Side-chain replacements in a minibinder against a Toprim domain-containing protein

The target is a Toprim domain-containing protein from Pseudomonadota.

Target sequence: MDNELAHGLLVAGEGIETVLSLRCVMPAMPMVAALSAGHLATLLLPEGLRRLYIARDADVAGDRAVASLTGRAIAAGIEAITLSPRLGDFNDDLREFGLAELRANLRVQLAPEDAVRFMVPG

Starting binder sequence: QEKKLTEEDKKELEKLAEEIYNEFERDGYSPGGLDSYFPFIFGLNGEDFYKKIKDEEKKKKLIELINKAWRSAQ

In silico complex, binder last:
Amino acid sequence: MDNELAHGLLVAGEGIETVLSLRCVMPAMPMVAALSAGHLATLLLPEGLRRLYIARDADVAGDRAVASLTGRAIAAGIEAITLSPRLGDFNDDLREFGLAELRANLRVQLAPEDAVRFMVPG
Amino acid sequence: QEKKLTEEDKKELEKLAEEIYNEFERDGYSPGGLDSYFPFIFGLNGEDFYKKIKDEEKKKKLIELINKAWRSAQ
Repeated sequence: MDNELAHGLLVAGEGIETVLSLRCVMPAMPMVAALSAGHLATLLLPEGLRRLYIARDADVAGDRAVASLTGRAIAAGIEAITLSPRLGDFNDDLREFGLAELRANLRVQLAPEDAVRFMVPG
Repeated sequence: QEKKLTEEDKKELEKLAEEIYNEFERDGYSPGGLDSYFPFIFGLNGEDFYKKIKDEEKKKKLIELINKAWRSAQ
């Protein structure tokens, strides 16, 4: 990757629909869709990463992948913050509750400076 | 909010990503870190990655699947 991460940030999620749903709220935030729980658990952590947001799926495989990736991030000196949907995933949240509710739920889970910098206004 | 990706769509997406990655590796481009997820990295200079996909048919199919996923996120 030849691009700099904005402020050392990355959002990692399993499903592309989940990641694209979060992208509706934070279009400038760097994000990656791992495509499977296994790939999320083994995600290669890029140089310069300071804070990793992990968009979890609300299932057993998702919880295990998040635990594994979180442990790896912490061991590498990277702050790990889990982003939790209200339903099964953030695409479910967007489809059921709409963009304004997704934004509100996400805002309280981000570090304040990241919310100010990356979230689109309501 | 019409259609989510089907399980078959997801399998095809993973296959296309793997094929594109293998093409890059064969051509001497060795992606590391985020480059391994190249078509699914957002908020970075992603347009340059799409320009590196030489197989136009694979590129078109990838874009179709991403647009379908995007429609489910509307």

Every structure and binding outcome here comes from computation rather than experiment.

The first mutant is Phe42Tyr. Binder Phe42, in a loop, rests on target Ile16, Val19, Leu20 and Arg23 and pairs its backbone with Met31. The predicted result is parity with the starting design, which remains the working design. Tyr42 trades those contacts for target Pro30. New contacts elsewhere, including a hydrogen bond from binder Glu14 to target Ser36, may compensate.

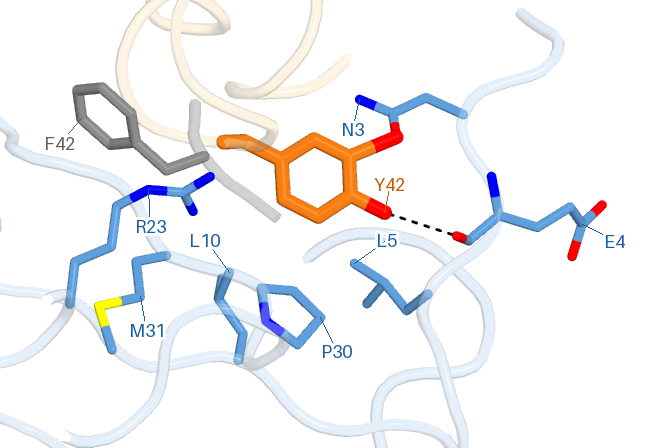
Phe42Tyr, with the old side chain gray, the new one orange, and target residues including Arg23, Pro30 and Met31 blue. The close-ups each come from a single predicted structure, whose polar contacts are dashed; the text follows the consensus of the predictions, so the two can differ.

Phe40Ile/Leu44Pro changes a loop residue lying on target Ile16 and Leu35 and a helix 2 residue touching target Leu5 and Pro30. The modelled interface is likely better, and this becomes the working design. Ile40 keeps both contacts and a backbone hydrogen bond with target Ala33, while Pro44 keeps only Pro30. Position 40 apparently needs no aromatic ring, though neither replacement can be credited alone.

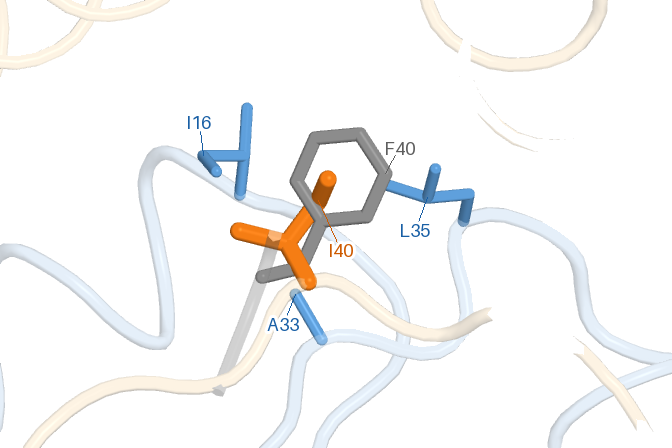
Phe40Ile beside target Ile16, Ala33 and Leu35.

Phe42Leu/Ala73Val revisits position 42 and enlarges a helix 3 alanine that only grazes the target around Glu17 and Leu20. Here the pair raises predicted binding and is carried forward. Leu42 retains target Ile16, Val19, Leu20 and the Met31 pairing, and its backbone hydrogen-bonds to Arg23. Val73 settles against target Glu17 and Leu20. One or both aliphatic side chains probably fit this largely nonpolar helix face more closely.

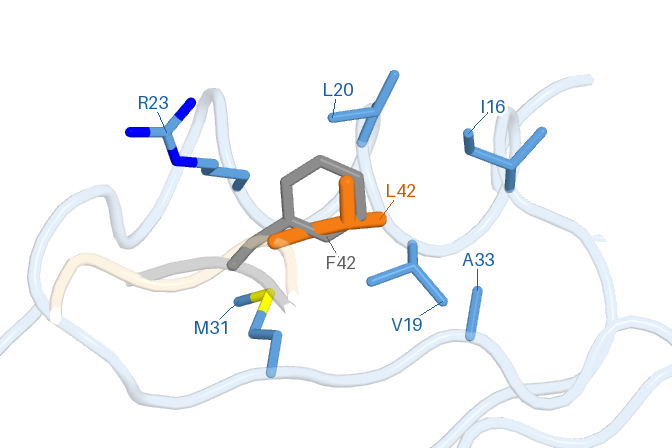
Phe42Leu among target Ile16, Val19, Leu20, Arg23 and Met31.

Ile66Leu/Ala69Arg alters helix 3, where Ile66 brushes target Ile16 and Leu20 and Ala69 sits against that same isoleucine. Once the pair is introduced, the modelled interaction weakens sharply, and the mutant is dropped. No reliable pose emerges. A long, charged arginine may not fit where alanine meets a hydrophobic surface, but its effect is not isolated.

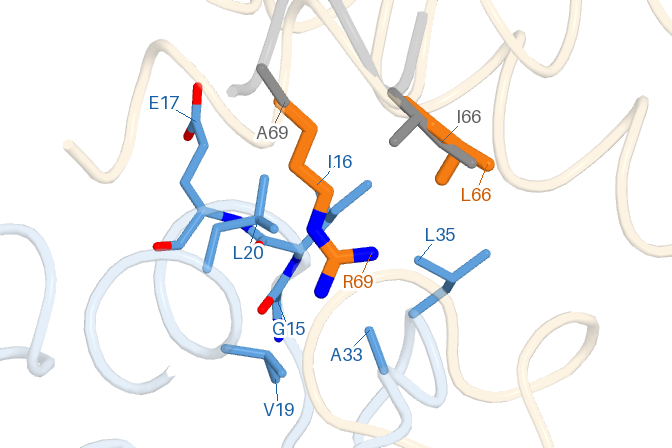
Ile66Leu/Ala69Arg laid onto the earlier pose, near target Ile16, Glu17 and Leu20.

Val73Trp replaces the valine lying against target Glu17 and Leu20. It is predicted to be very harmful to binding, so valine stays. The binder can no longer be placed with confidence, suggesting that a site which accepts alanine and valine lacks room for an indole ring.

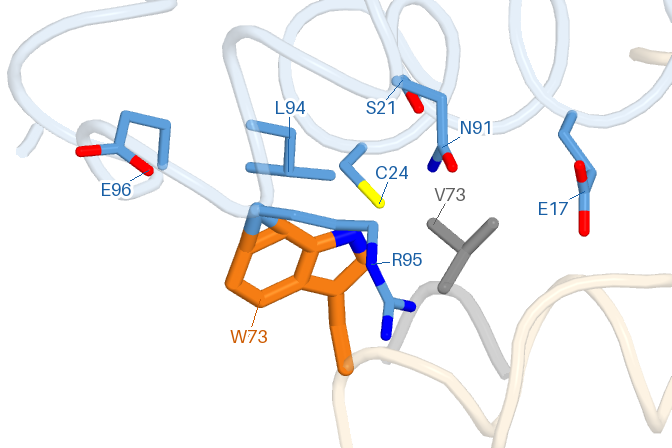
Val73Trp with target Glu17, Ser21, Leu94 and Arg95.

Leu42Ala shortens the side chain covering target Ile16, Val19 and Leu20. Carrying it, the binder is expected to bind worse than the working design, which stands. Ala42 merely skims target Pro30 and Met31, the pose shifts, and binder Ile40 loses its backbone bond with target Ala33. A methyl group seems too small to anchor the loop.

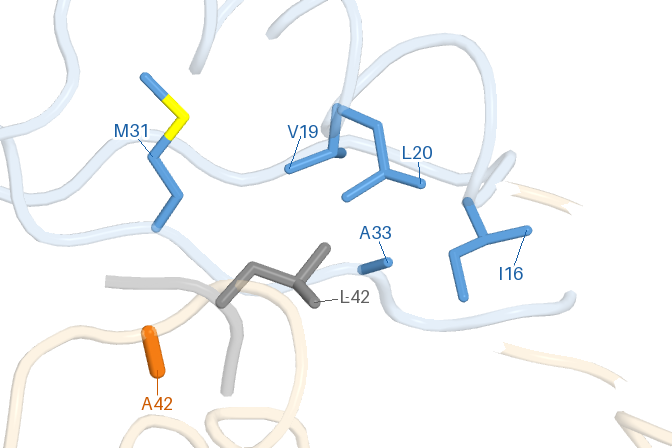
Leu42Ala facing target Ile16, Val19 and Leu20.

Leu5Arg changes a loop residue that leans on target Glu17 and hydrogen-bonds to it through the backbone. The computed result is a loss, and leucine is kept. Arg5 finds no lasting contact, and binder Lys4 comes off target Arg95. Although arginine could pair with glutamate, leucine's packing probably holds this segment in place better.

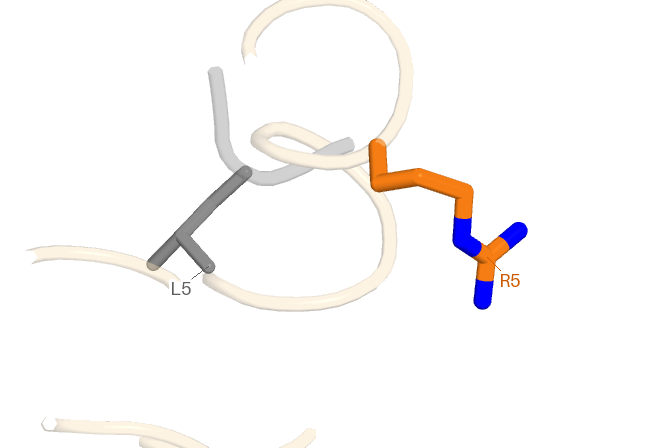
Leu5Arg, with the old binder laid onto the new pose.

Asp35Ser removes a charge from a loop position in slight contact with target Leu44. The predicted interface is likely better, and the mutant becomes the working design. Ser35 has no stable partner, but binder Tyr37, Ile41 and Asn45 gain contacts with target Thr42, Val32 and Pro30, respectively. The benefit may be indirect, through how the loop settles.

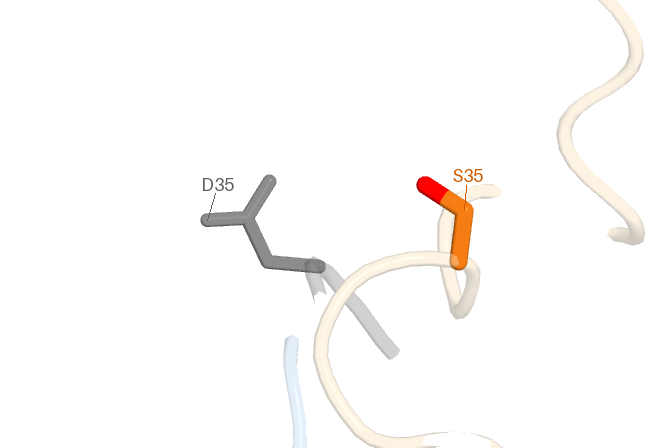
Asp35Ser, with the previous binder superimposed on the new pose.

Ile40Leu/Leu42Gln changes two loop residues that pair with the target backbone, the first touching target Leu35 and the second Ile16, Val19 and Leu20. Here the replacements lower predicted binding greatly and are discarded. The pose shifts, and both residues lose their backbone bonds and retain only glancing contacts. A polar amide plausibly suits the hydrophobic patch poorly, though altered branching at position 40 may also matter.

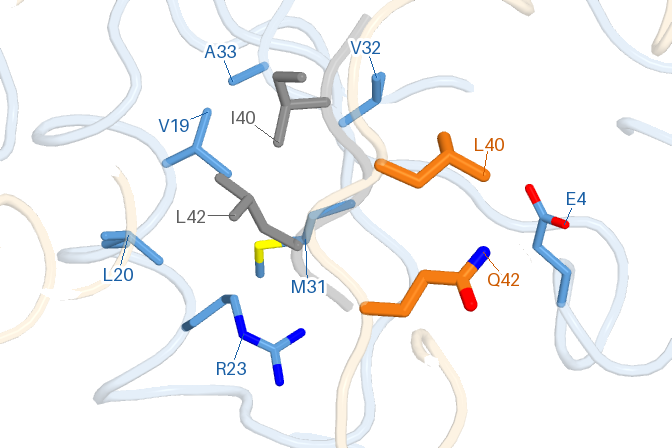
Ile40Leu/Leu42Gln near target Val19, Leu20, Arg23, Met31 and Val32.

Gln1Ser/Gly33Ser replaces loop residues that just reach target Arg95 and Leu44, respectively. With both introduced, the computed interaction weakens greatly, and neither is kept. Ser1 has no steady contact and Ser33 grazes target Met1. Binder Glu2 loses its bond to target Arg95, and binder Pro39 leaves target Val32 and Leu43. These changes do not readily explain so large a loss.

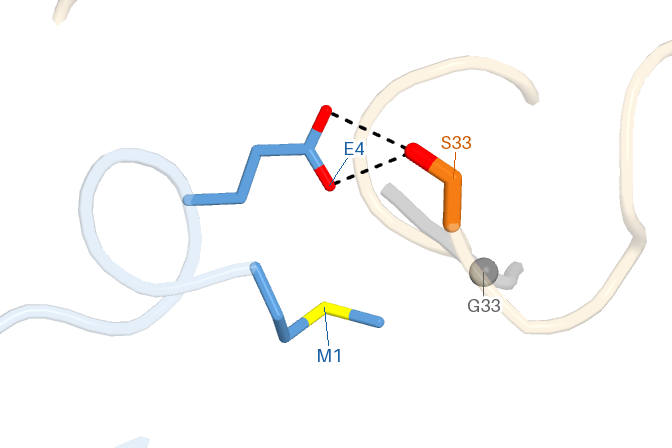
Gly33Ser near target Met1 and Glu4, with the old binder laid onto the new pose.

Tyr37Gln/Phe38Asn/Ile41Pro reworks the central loop. Tyr37 lies on target His39, Thr42 and Leu44, Phe38 brushes target Leu35 and His39, and Ile41 meets target Val32. The combination is predicted to be beneficial and joins the working design. Gln37 hydrogen-bonds to target His39 through both side chain and backbone, while Asn38 and Pro41 make only light contact. The new bonds may outweigh a lost backbone bond between binder Gly43 and target Met31, but no replacement is tested alone.

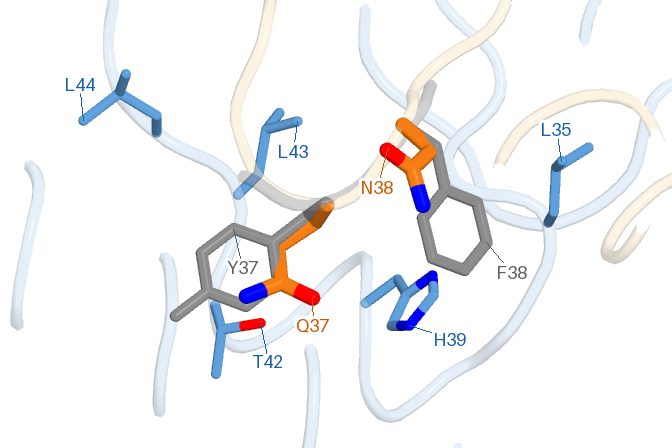
Tyr37Gln and Phe38Asn beside target Leu35, His39 and Thr42.

Asn45Ile/Tyr50Leu alters helix 2, where Asn45 touches target Pro30 and hydrogen-bonds to the Met31 backbone, and Tyr50 has no regular target contact. Carrying both, the binder is modelled to bind worse, so they are set aside. Ile45 meets target Glu4 instead. Its side chain cannot form the hydrogen bond, a likely contributor to the loss.

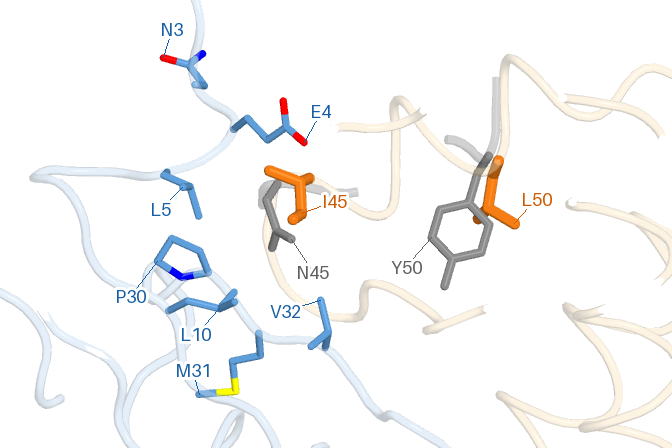
Asn45Ile/Tyr50Leu with target Glu4, Pro30 and Met31.

Gly33Leu/Trp70Val enlarges a loop glycine skimming target Leu44 and Pro46 and shrinks a helix 3 tryptophan covering target Leu20, Arg23 and Cys24. The predicted result is parity, and the working design stands. Leu33 reaches target Leu10, Val32 and Pro46, while Val70 keeps only Leu20. Hydrophobic contact gained at one site may offset that lost at the other.

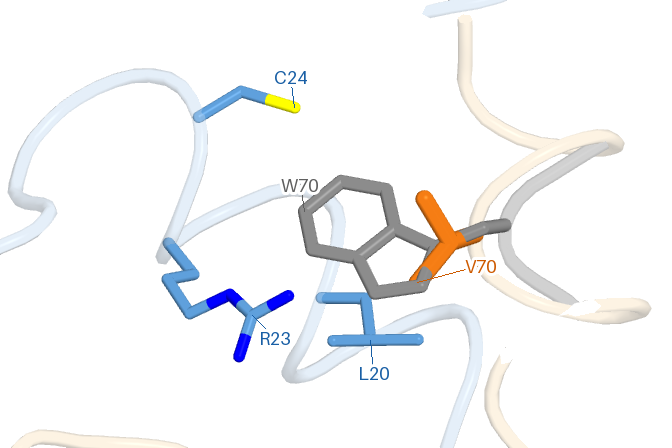
Trp70Val against target Leu20, Arg23 and Cys24.

Asn22Gln/Phe49Tyr/Ile63Leu changes one residue in each helix, none in steady contact with the target. The computed interface is likely equal to that of the working design, which is retained. The new residues also stay off the target, which probably explains why these conservative replacements matter little.

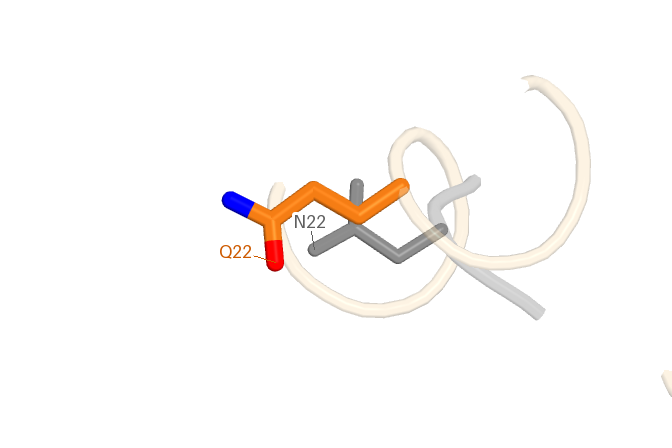
Asn22Gln on the binder.

Arg26Lys replaces a helix 1 residue with no consistent target partner. Here predicted binding holds steady, and arginine stays. Lys26 likewise has no partner and preserves the charge, so it presumably disturbs little.

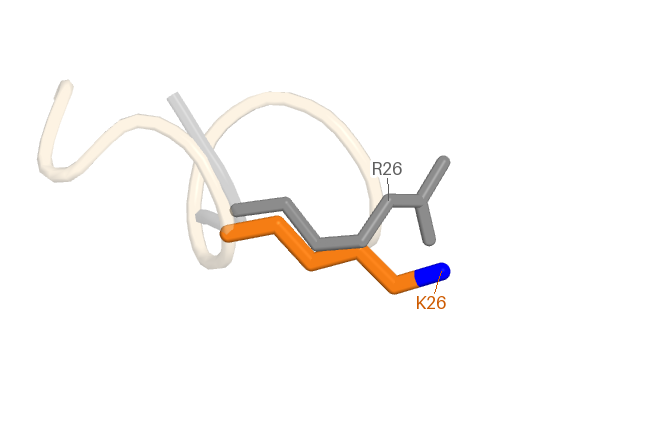
Arg26Lys on the binder.

Leu5Phe/Leu13Arg/Asp48Pro changes the loop leucine on target Glu17, a helix 1 leucine on target Ile16 and Leu35, and a helix 2 aspartate off the interface. Once these are introduced, the predicted interaction weakens, and none is adopted. Phe5 still touches target Glu17 but loses the backbone bond, Arg13 forms a salt bridge with that glutamate, and Pro48 remains out of contact. The pose shifts, so the new charge pair may not repay the lost packing and hydrogen bonds.

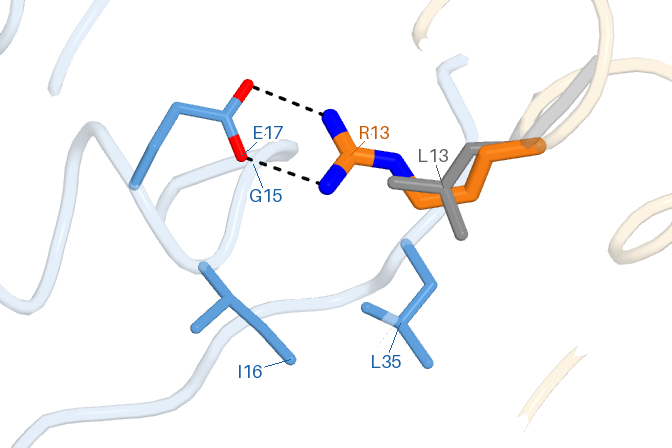
Leu13Arg near target Ile16, Glu17 and Leu35, with the old binder laid onto the new pose.

Leu13Val/Pro44Phe trims the leucine on target Ile16 and Leu35 and replaces the proline on target Ala28. The pair is predicted to be inconsequential and is not carried forward. Both residues keep those partners, and Phe44 adds a backbone bond with target Met29. These positions seem to tolerate nonpolar side chains of different sizes.

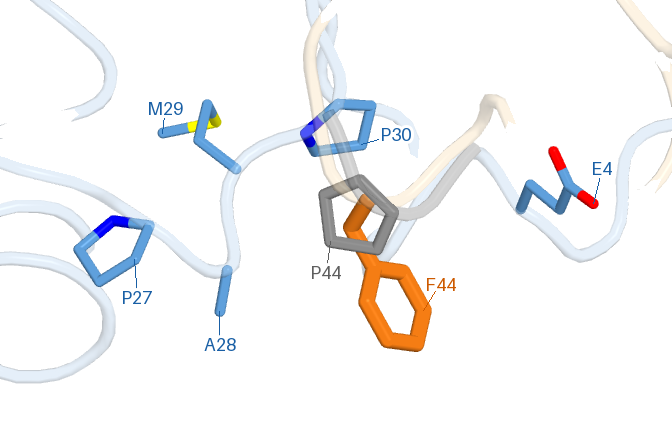
Pro44Phe beside target Ala28, Met29 and Pro30.

The best design overall carries Asp35Ser/Tyr37Gln/Phe38Asn/Phe40Ile/Ile41Pro/Phe42Leu/Leu44Pro/Ala73Val. It is predicted to bind far better than the start, with a confidently modelled interface.

Final binder sequence: QEKKLTEEDKKELEKLAEEIYNEFERDGYSPGGLSSQNPIPLGPNGEDFYKKIKDEEKKKKLIELINKAWRSVQ

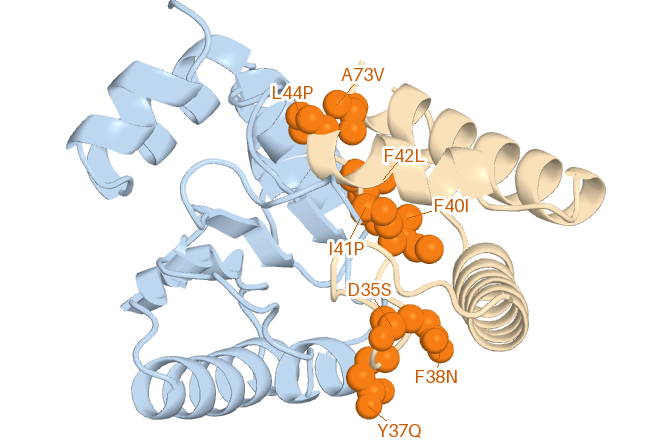
The final complex, with the target pale blue, the binder pale orange and side chains that differ from the start as orange spheres.

The predictions favor a binder that covers target Ile16, Val19, Leu20 and Leu35 with medium-sized aliphatic side chains. Binder Ile40 and Leu42 do this while pairing with the target backbone at Ala33 and Met31, supported by leucine or valine at position 13. Helix 3 contributes compact Ala69 and Val73, plus Trp70, whose replacement is tolerated alongside Gly33Leu. Around this core, the favored design keeps hydrogen bonds from binder Gln37 to target His39, from binder Asn45 to target Met31, and from the backbone of binder Leu5 to target Glu17. Binder Lys4 forms salt bridges with target Asp89 and Asp92, and serine is preferred to aspartate at binder position 35.

The clearest binder replacements to avoid, according to the predictions, are Val73Trp, Leu42Ala and Leu5Arg. Arginine at 13 or 69, glutamine at 42, isoleucine at 45 and serines at 1 and 33 are also suspect, though each appears only in combination with other replacements.